Researcher: The target is a helix-turn-helix transcriptional regulator from Bacteroidota: MSERTPIEQYVINRVREKRKQKGWTQAEFASEAGYSYGFIGNVETANGDKKYNLNNLYRFAKVFGCSIREFFPEELSEIDQLMANK

The starting design is an 88-residue minibinder: MSAKERVVSILAERLEELDVDDDEAVSRFASEFARILAENGLDEDDEPIDVPIDKEKVRKNPDYMSVYDALGFIKSNDPEEYERLVSR

This is the structural model for those sequences.
Amino acid sequence: MSERTPIEQYVINRVREKRKQKGWTQAEFASEAGYSYGFIGNVETANGDKKYNLNNLYRFAKVFGCSIREFFPEELSEIDQLMANK
Amino acid sequence: MSAKERVVSILAERLEELDVDDDEAVSRFASEFARILAENGLDEDDEPIDVPIDKEKVRKNPDYMSVYDALGFIKSNDPEEYERLVSR
Repeated sequence: MSERTPIEQYVINRVREKRKQKGWTQAEFASEAGYSYGFIGNVETANGDKKYNLNNLYRFAKVFGCSIREFFPEELSEIDQLMANK
Repeated sequence: MSAKERVVSILAERLEELDVDDDEAVSRFASEFARILAENGLDEDDEPIDVPIDKEKVRKNPDYMSVYDALGFIKSNDPEEYERLVSR
């Protein structure tokens, strides 16, 4: 029952993309963001039920030097397309 | 004794014994940290850890992050024990 929703998974994927663009491992990201290594790993696990809250995203935006908006789709149709998946 | 109090006690003992210059000892500690949490029914927290982190050590060996995670756990749950450990 704790499955991630499409918007939650989209946000997780965007944060992961930013981490990879920086060239950071999960541990490096954890150290830069000041979160536990296990928490970051649990959120990035494909079959997990962990997700980021707004306070996490705020800190990540500061760490990445980007707008928090970059973690979200520019158009709702990107989320609607995910929800329409067969 | 609560699960958090038990884990603080175990982690503090292990950190006192840990040679942080011994990479193999650090890696064994990292494996033990995850297991200790799981055995006591605890999970990683989604709140920031509030301890100094040597980012270069973590870059070179990710297992060092578990040392900082353990210190963060202790600080959150027993600030006096944390101060005792870091002031030595």

Where do they meet?

Modeller: The site spans the target's helical stretch from Ala27 to Glu32, its loop from Gly34 to Ser36 and the helix beginning at Tyr37, with Lys50 and Asn56 nearby. The binder covers it with a long loop and its third and fourth helices. All structures and binding effects here come from computation, not measurement.

Researcher: The first candidate has glutamine in place of Glu44 and phenylalanine in place of Ile49, both in the binder's loop. Glu44 hydrogen-bonds to target Ser36 and rests against Gly38 and Phe39; Ile49 pairs backbones with target Gly34. Is the predicted effect enhancing, neutral or detrimental?

Modeller: Strongly detrimental, with no reliable bound arrangement. Either the lost charge or the added ring could be responsible.

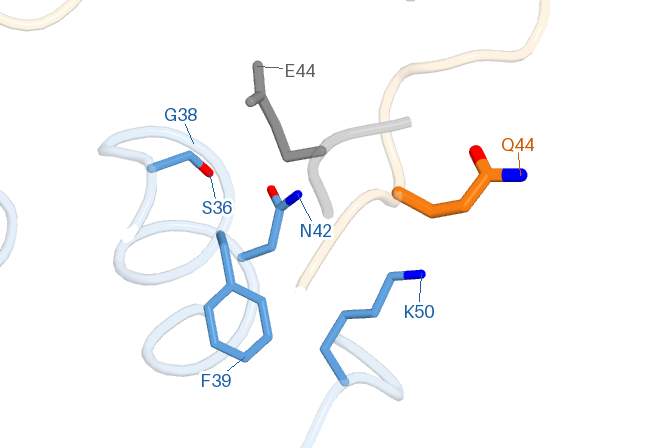
Glutamine at binder position 44, overlaid on the parent pose near target Ser36 and Phe39, with the old side chain gray, the new orange and target residues blue. Each close-up shows one of several predicted models, with close polar atoms joined by dashes; the text goes by what most predictions agree on, which may be fewer bonds.

Researcher: Does threonine in place of that same Glu44, alone, weaken or strengthen the predicted grip?

Modeller: It weakens it. Threonine keeps the packing and gains hydrogen bonds to target Asn42 and the Phe39 backbone, but loses the one to Ser36. Glutamate's reach and charge apparently matter more than the new bonds.

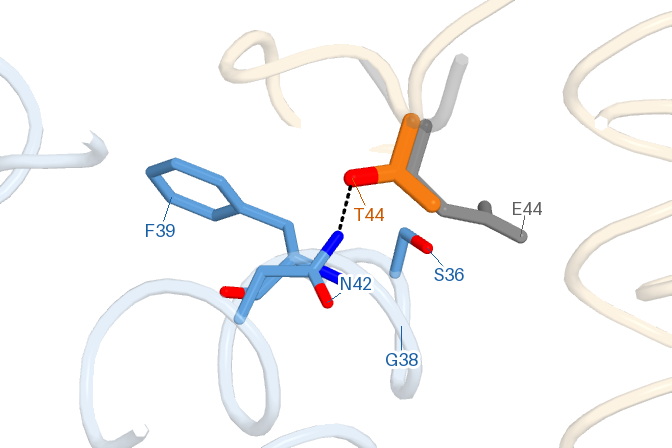
Threonine at binder position 44, with target Ser36, Phe39 and Asn42.

Researcher: Take glutamate in place of Asp46 and lysine in place of binder Arg59. Asp46, in the loop, touches target Phe39 and makes a backbone hydrogen bond with Asn56; Arg59, in the third helix, meets target Glu28. Is binding lost?

Modeller: Yes, predicted binding declines. Both charges and all those contacts survive, so the contacts don't explain it.

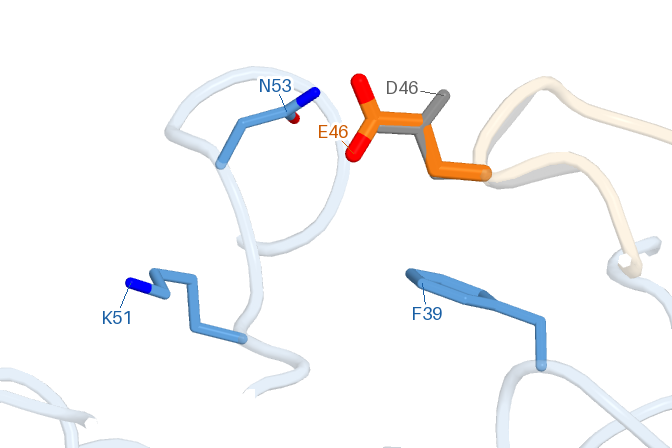
Glutamate at binder position 46, with target Phe39, Lys51 and Asn53.

Researcher: Loop residue Glu47 only grazes target Tyr35. Would a candidate with valine there bind weaker or stronger than the parent sequence?

Modeller: Much weaker, most likely; the model cannot place it with confidence. So faint a contact hardly explains that. Perhaps the loop needs a flexible polar residue here to hold its shape.

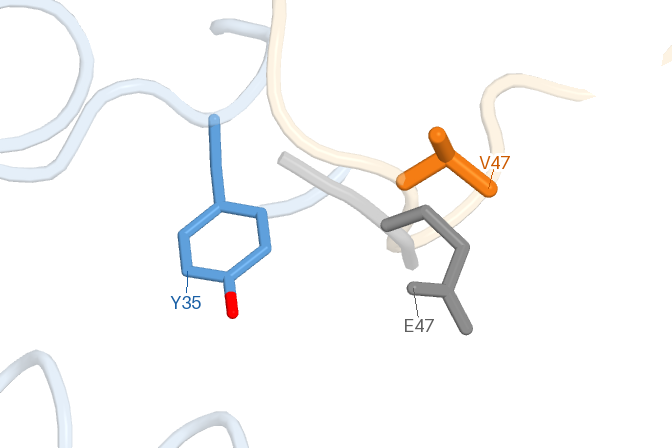
Valine at binder position 47, with target Tyr35.

Researcher: Should aspartate in place of Glu44, with tyrosine in place of Glu47, bind worse? They replace the loop residues beside target Ser36 and Tyr35.

Modeller: Yes, far worse in the prediction, with no dependable pose. Aspartate may be too short for Ser36, but losing Glu47 could be enough by itself.

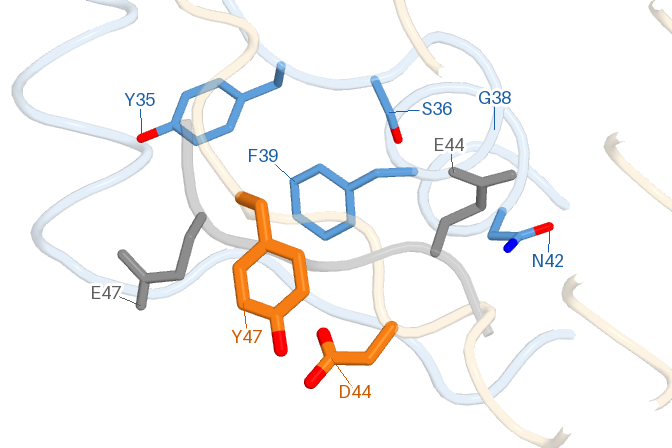
Aspartate 44 and tyrosine 47 of the binder, with target Tyr35, Ser36 and Phe39.

Researcher: How would you classify arginine in place of Pro48, with valine in place of Ile53? In the loop, Pro48 lies against target Tyr35 and Arg59, and Ile53 against target Ser31.

Modeller: As highly detrimental to predicted affinity; the placement becomes uncertain. Removing proline may loosen the loop and put a positive charge near target Arg59, while valine offers less packing surface. Their effects can't be separated.

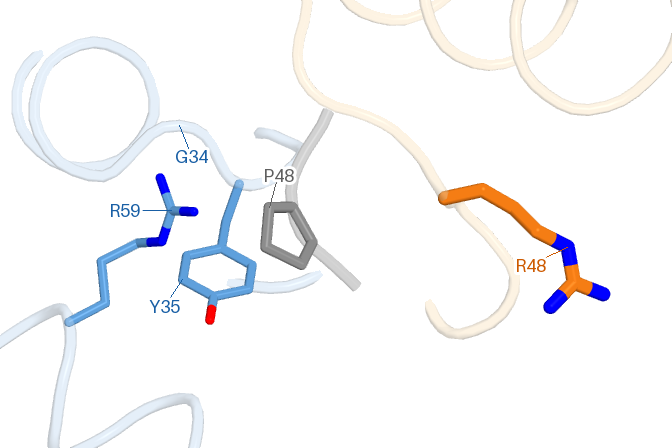
Arginine at binder position 48, overlaid on the parent pose near target Tyr35 and Arg59.

Researcher: What happens to the grip with serine in place of Glu13 and tyrosine in place of Met65? Glu13, in the first helix, has no steady target contact. Met65, in the fourth, nestles against target Ala30, Ser31 and Tyr37.

Modeller: The modelled grip weakens sharply, and no convincing complex emerges. A rigid ring may not fit where methionine can bend, though the serine could contribute.

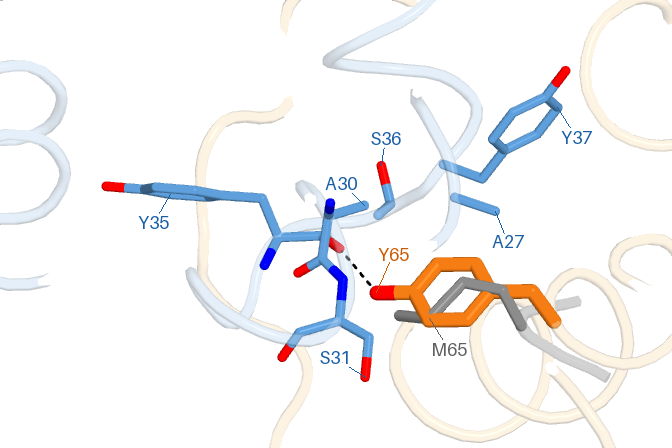
Tyrosine at binder position 65, with target Ala30, Ser31 and Tyr37.

Researcher: Is binding lost with leucine in place of both Glu44, the partner of target Ser36, and Val58, which sits in the third helix against target Ala27 and Ser31?

Modeller: Yes, predicted binding falls steeply, leaving the pose unresolved. Leucine's side chain cannot hydrogen-bond to Ser36, and at 58 it may crowd the target helix.

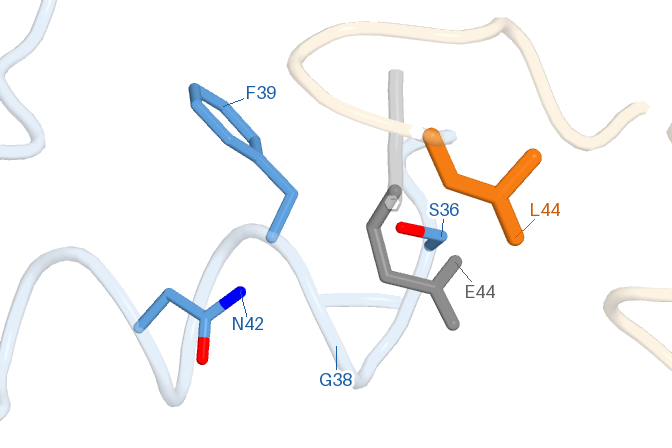
Leucine at binder position 44, with target Ser36, Gly38 and Phe39.

Researcher: Would tyrosine in place of both Pro48 and Val58, the neighbours of target Tyr35 and Ala27 respectively, bind weaker or stronger?

Modeller: Far weaker, most likely, with no trustworthy docking. Both sites may need compact side chains, though neither mutation is isolated.

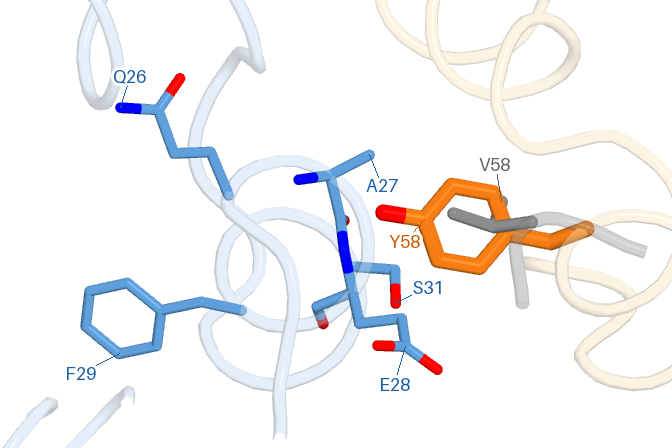
Tyrosine at binder position 58, overlaid on the parent pose near target Ala27 and Ser31.

Researcher: Pro62, in the fourth helix, just brushes target Ala27 and Tyr37. Should a candidate with tyrosine there bind worse than the parent sequence?

Modeller: Yes, it is expected to be much worse, and its position on the target is unclear. A light contact need not mean spare room, and proline may also help start this helix.

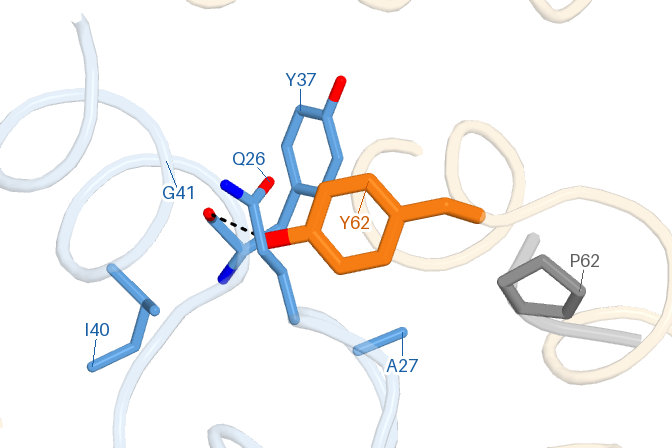
Tyrosine at binder position 62, with target Ala27 and Tyr37.

Researcher: Now classify proline in place of Lys55, with glycine in place of Met65. Lys55, in the third helix, forms a salt bridge with target Glu32, and Met65 packs by target Ala30 and Tyr37.

Modeller: Severely detrimental, by prediction, with no settled binding mode. Proline cannot form the salt bridge and glycine has no side chain to pack. Either might also disturb its helix.

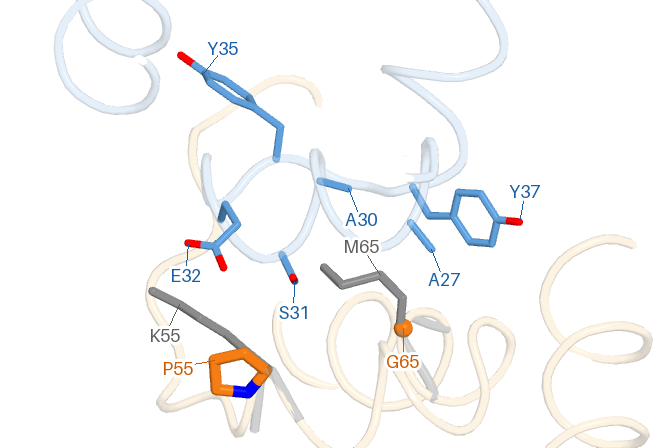
Proline 55 and glycine 65 of the binder, overlaid on the parent pose near target Glu32 and Tyr37.

Researcher: Asp69, in the fourth helix, touches target Ser36 and hydrogen-bonds to the Tyr37 backbone. Does glutamate in its place weaken or strengthen the grip?

Modeller: It weakens the computed grip. Glutamate keeps both contacts, but binder Glu44 stops packing against target Phe39. The extra length may nudge the binder out of its fit.

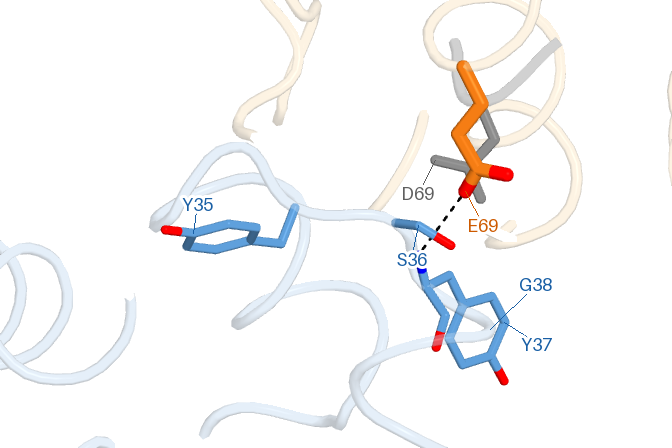
Glutamate at binder position 69, with target Ser36 and Tyr37.

Researcher: Is binding lost with aspartate in place of Glu44, by target Ser36, and isoleucine in place of Asp50, a loop residue without a steady target contact?

Modeller: Yes, modelled binding drops heavily, and no clear pose remains. That again fits a need for glutamate's length, but Asp50 might also support the loop's shape.

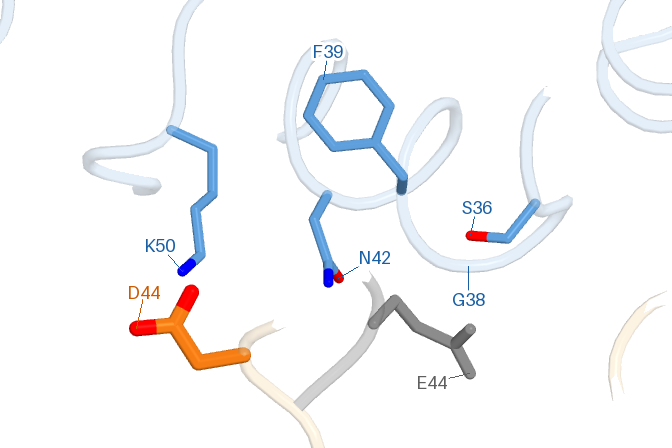
Aspartate at binder position 44, overlaid on the parent pose near target Ser36 and Phe39.

Researcher: Would asparagine in place of Asp46, with leucine in place of Ile49, bind weaker or stronger? The old residues meet target Phe39 and Asn56, and target Gly34, respectively.

Modeller: Stronger, most likely, and this becomes the parent sequence. Asn46 keeps aspartate's contacts. Leu49 retains the backbone bond and packing with Gly34 and also reaches target Tyr35 and Ser36, while binder Pro48 loses touch with target Arg59. Leucine's different branching may suit the target loop, but the gain belongs to the pair.

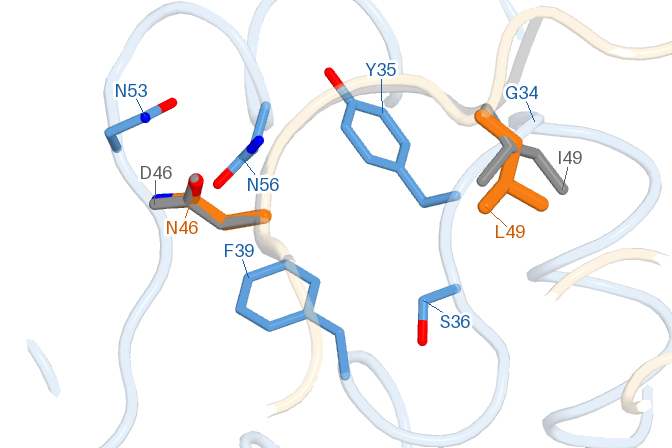
Asparagine 46 and leucine 49 of the binder, with target Gly34, Tyr35, Ser36, Phe39 and Asn56.

Researcher: Loop residue Asp45 makes only glancing contact with target Ser36 and Phe39. Should methionine in its place bind worse than the new parent sequence?

Modeller: No, it is predicted to bind better, and the mutation is carried forward. Methionine's contacts are just as faint, so they don't explain the gain. Removing a charge from this acidic loop might help.

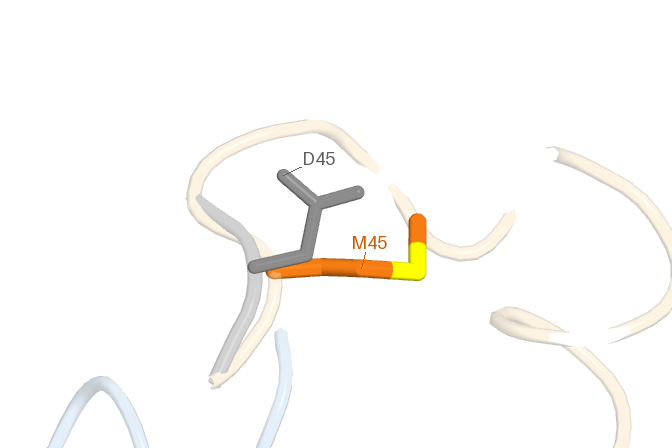
Methionine in place of binder Asp45, with no target residue close enough to be drawn.

Researcher: What is the effect of glycine in place of Glu44, with glutamine in place of Leu49? Between them, the old residues cover target Gly34 to Ser36, Gly38 and Phe39.

Modeller: Very detrimental to predicted affinity, with no credible placement. Glycine gives up the side chain that bonds to Ser36, and polar glutamine may pack less well than leucine. Either could account for it.

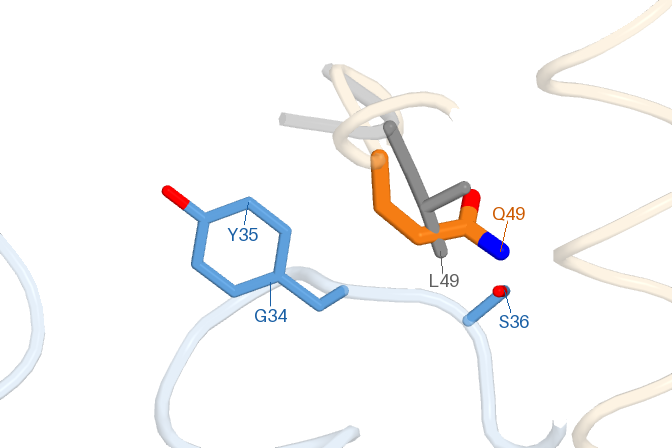
Glutamine at binder position 49, with target Gly34, Tyr35 and Ser36.

Researcher: Does phenylalanine alone in place of Met65, against target Ala30, Ser31 and Tyr37, weaken or strengthen the grip?

Modeller: It greatly weakens the predicted grip, and the model finds no firm pose. Being hydrophobic is apparently not enough. Together with the tyrosine and glycine candidates, this suggests a space suited to a slender, flexible side chain.

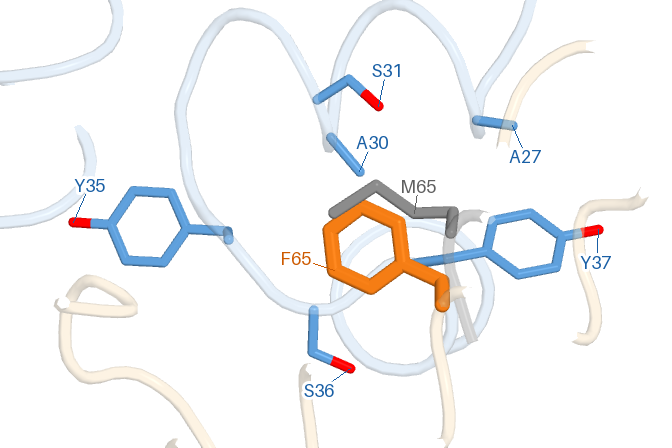
Phenylalanine at binder position 65, with target Ala30, Ser31 and Tyr37.

Researcher: Which design is best overall?

Modeller: The one with methionine in place of Asp45, asparagine in place of Asp46 and leucine in place of Ile49. It is predicted to bind far better than the start, with a confidently modelled interface: MSAKERVVSILAERLEELDVDDDEAVSRFASEFARILAENGLDEMNEPLDVPIDKEKVRKNPDYMSVYDALGFIKSNDPEEYERLVSR

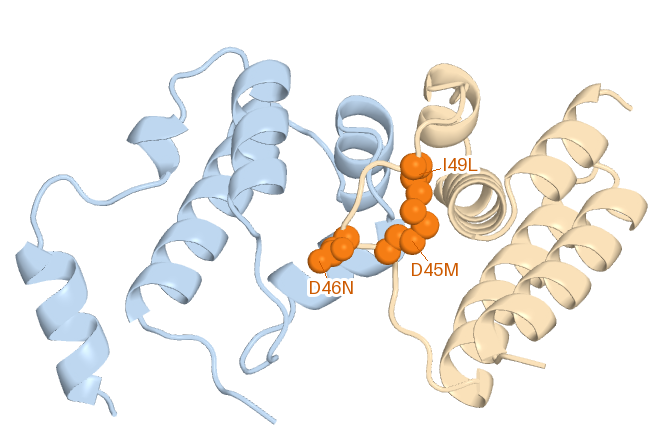
The final complex, with the target pale blue, the binder pale orange and the changed side chains as orange spheres.

Researcher: What does this target want from a binder?

Modeller: The predictions favor a loop that follows the target's surface closely. Binder Glu44 bonds to target Ser36, Asn46 meets target Phe39 and Asn56, Pro48 rests on target Tyr35, and Leu49 pairs backbones with target Gly34 while packing along that loop. Methionine is preferred to aspartate at 45, for unclear reasons.

Against the target's helices, they favor modest nonpolar side chains at binder Ile53 and Val58, flexible Met65 and short, acidic Asp69. Salt bridges join binder Asp43 to target Lys50 and binder Lys55 to target Glu32. Support varies: Asp43 is never mutated, and positions 46, 48, 49, 53, 55 and 58 change only in pairs.

The predictions argue against aromatic rings at 62 or 65, a longer acid at 69, and replacing Glu44 or Glu47, even though Glu47 scarcely meets the target.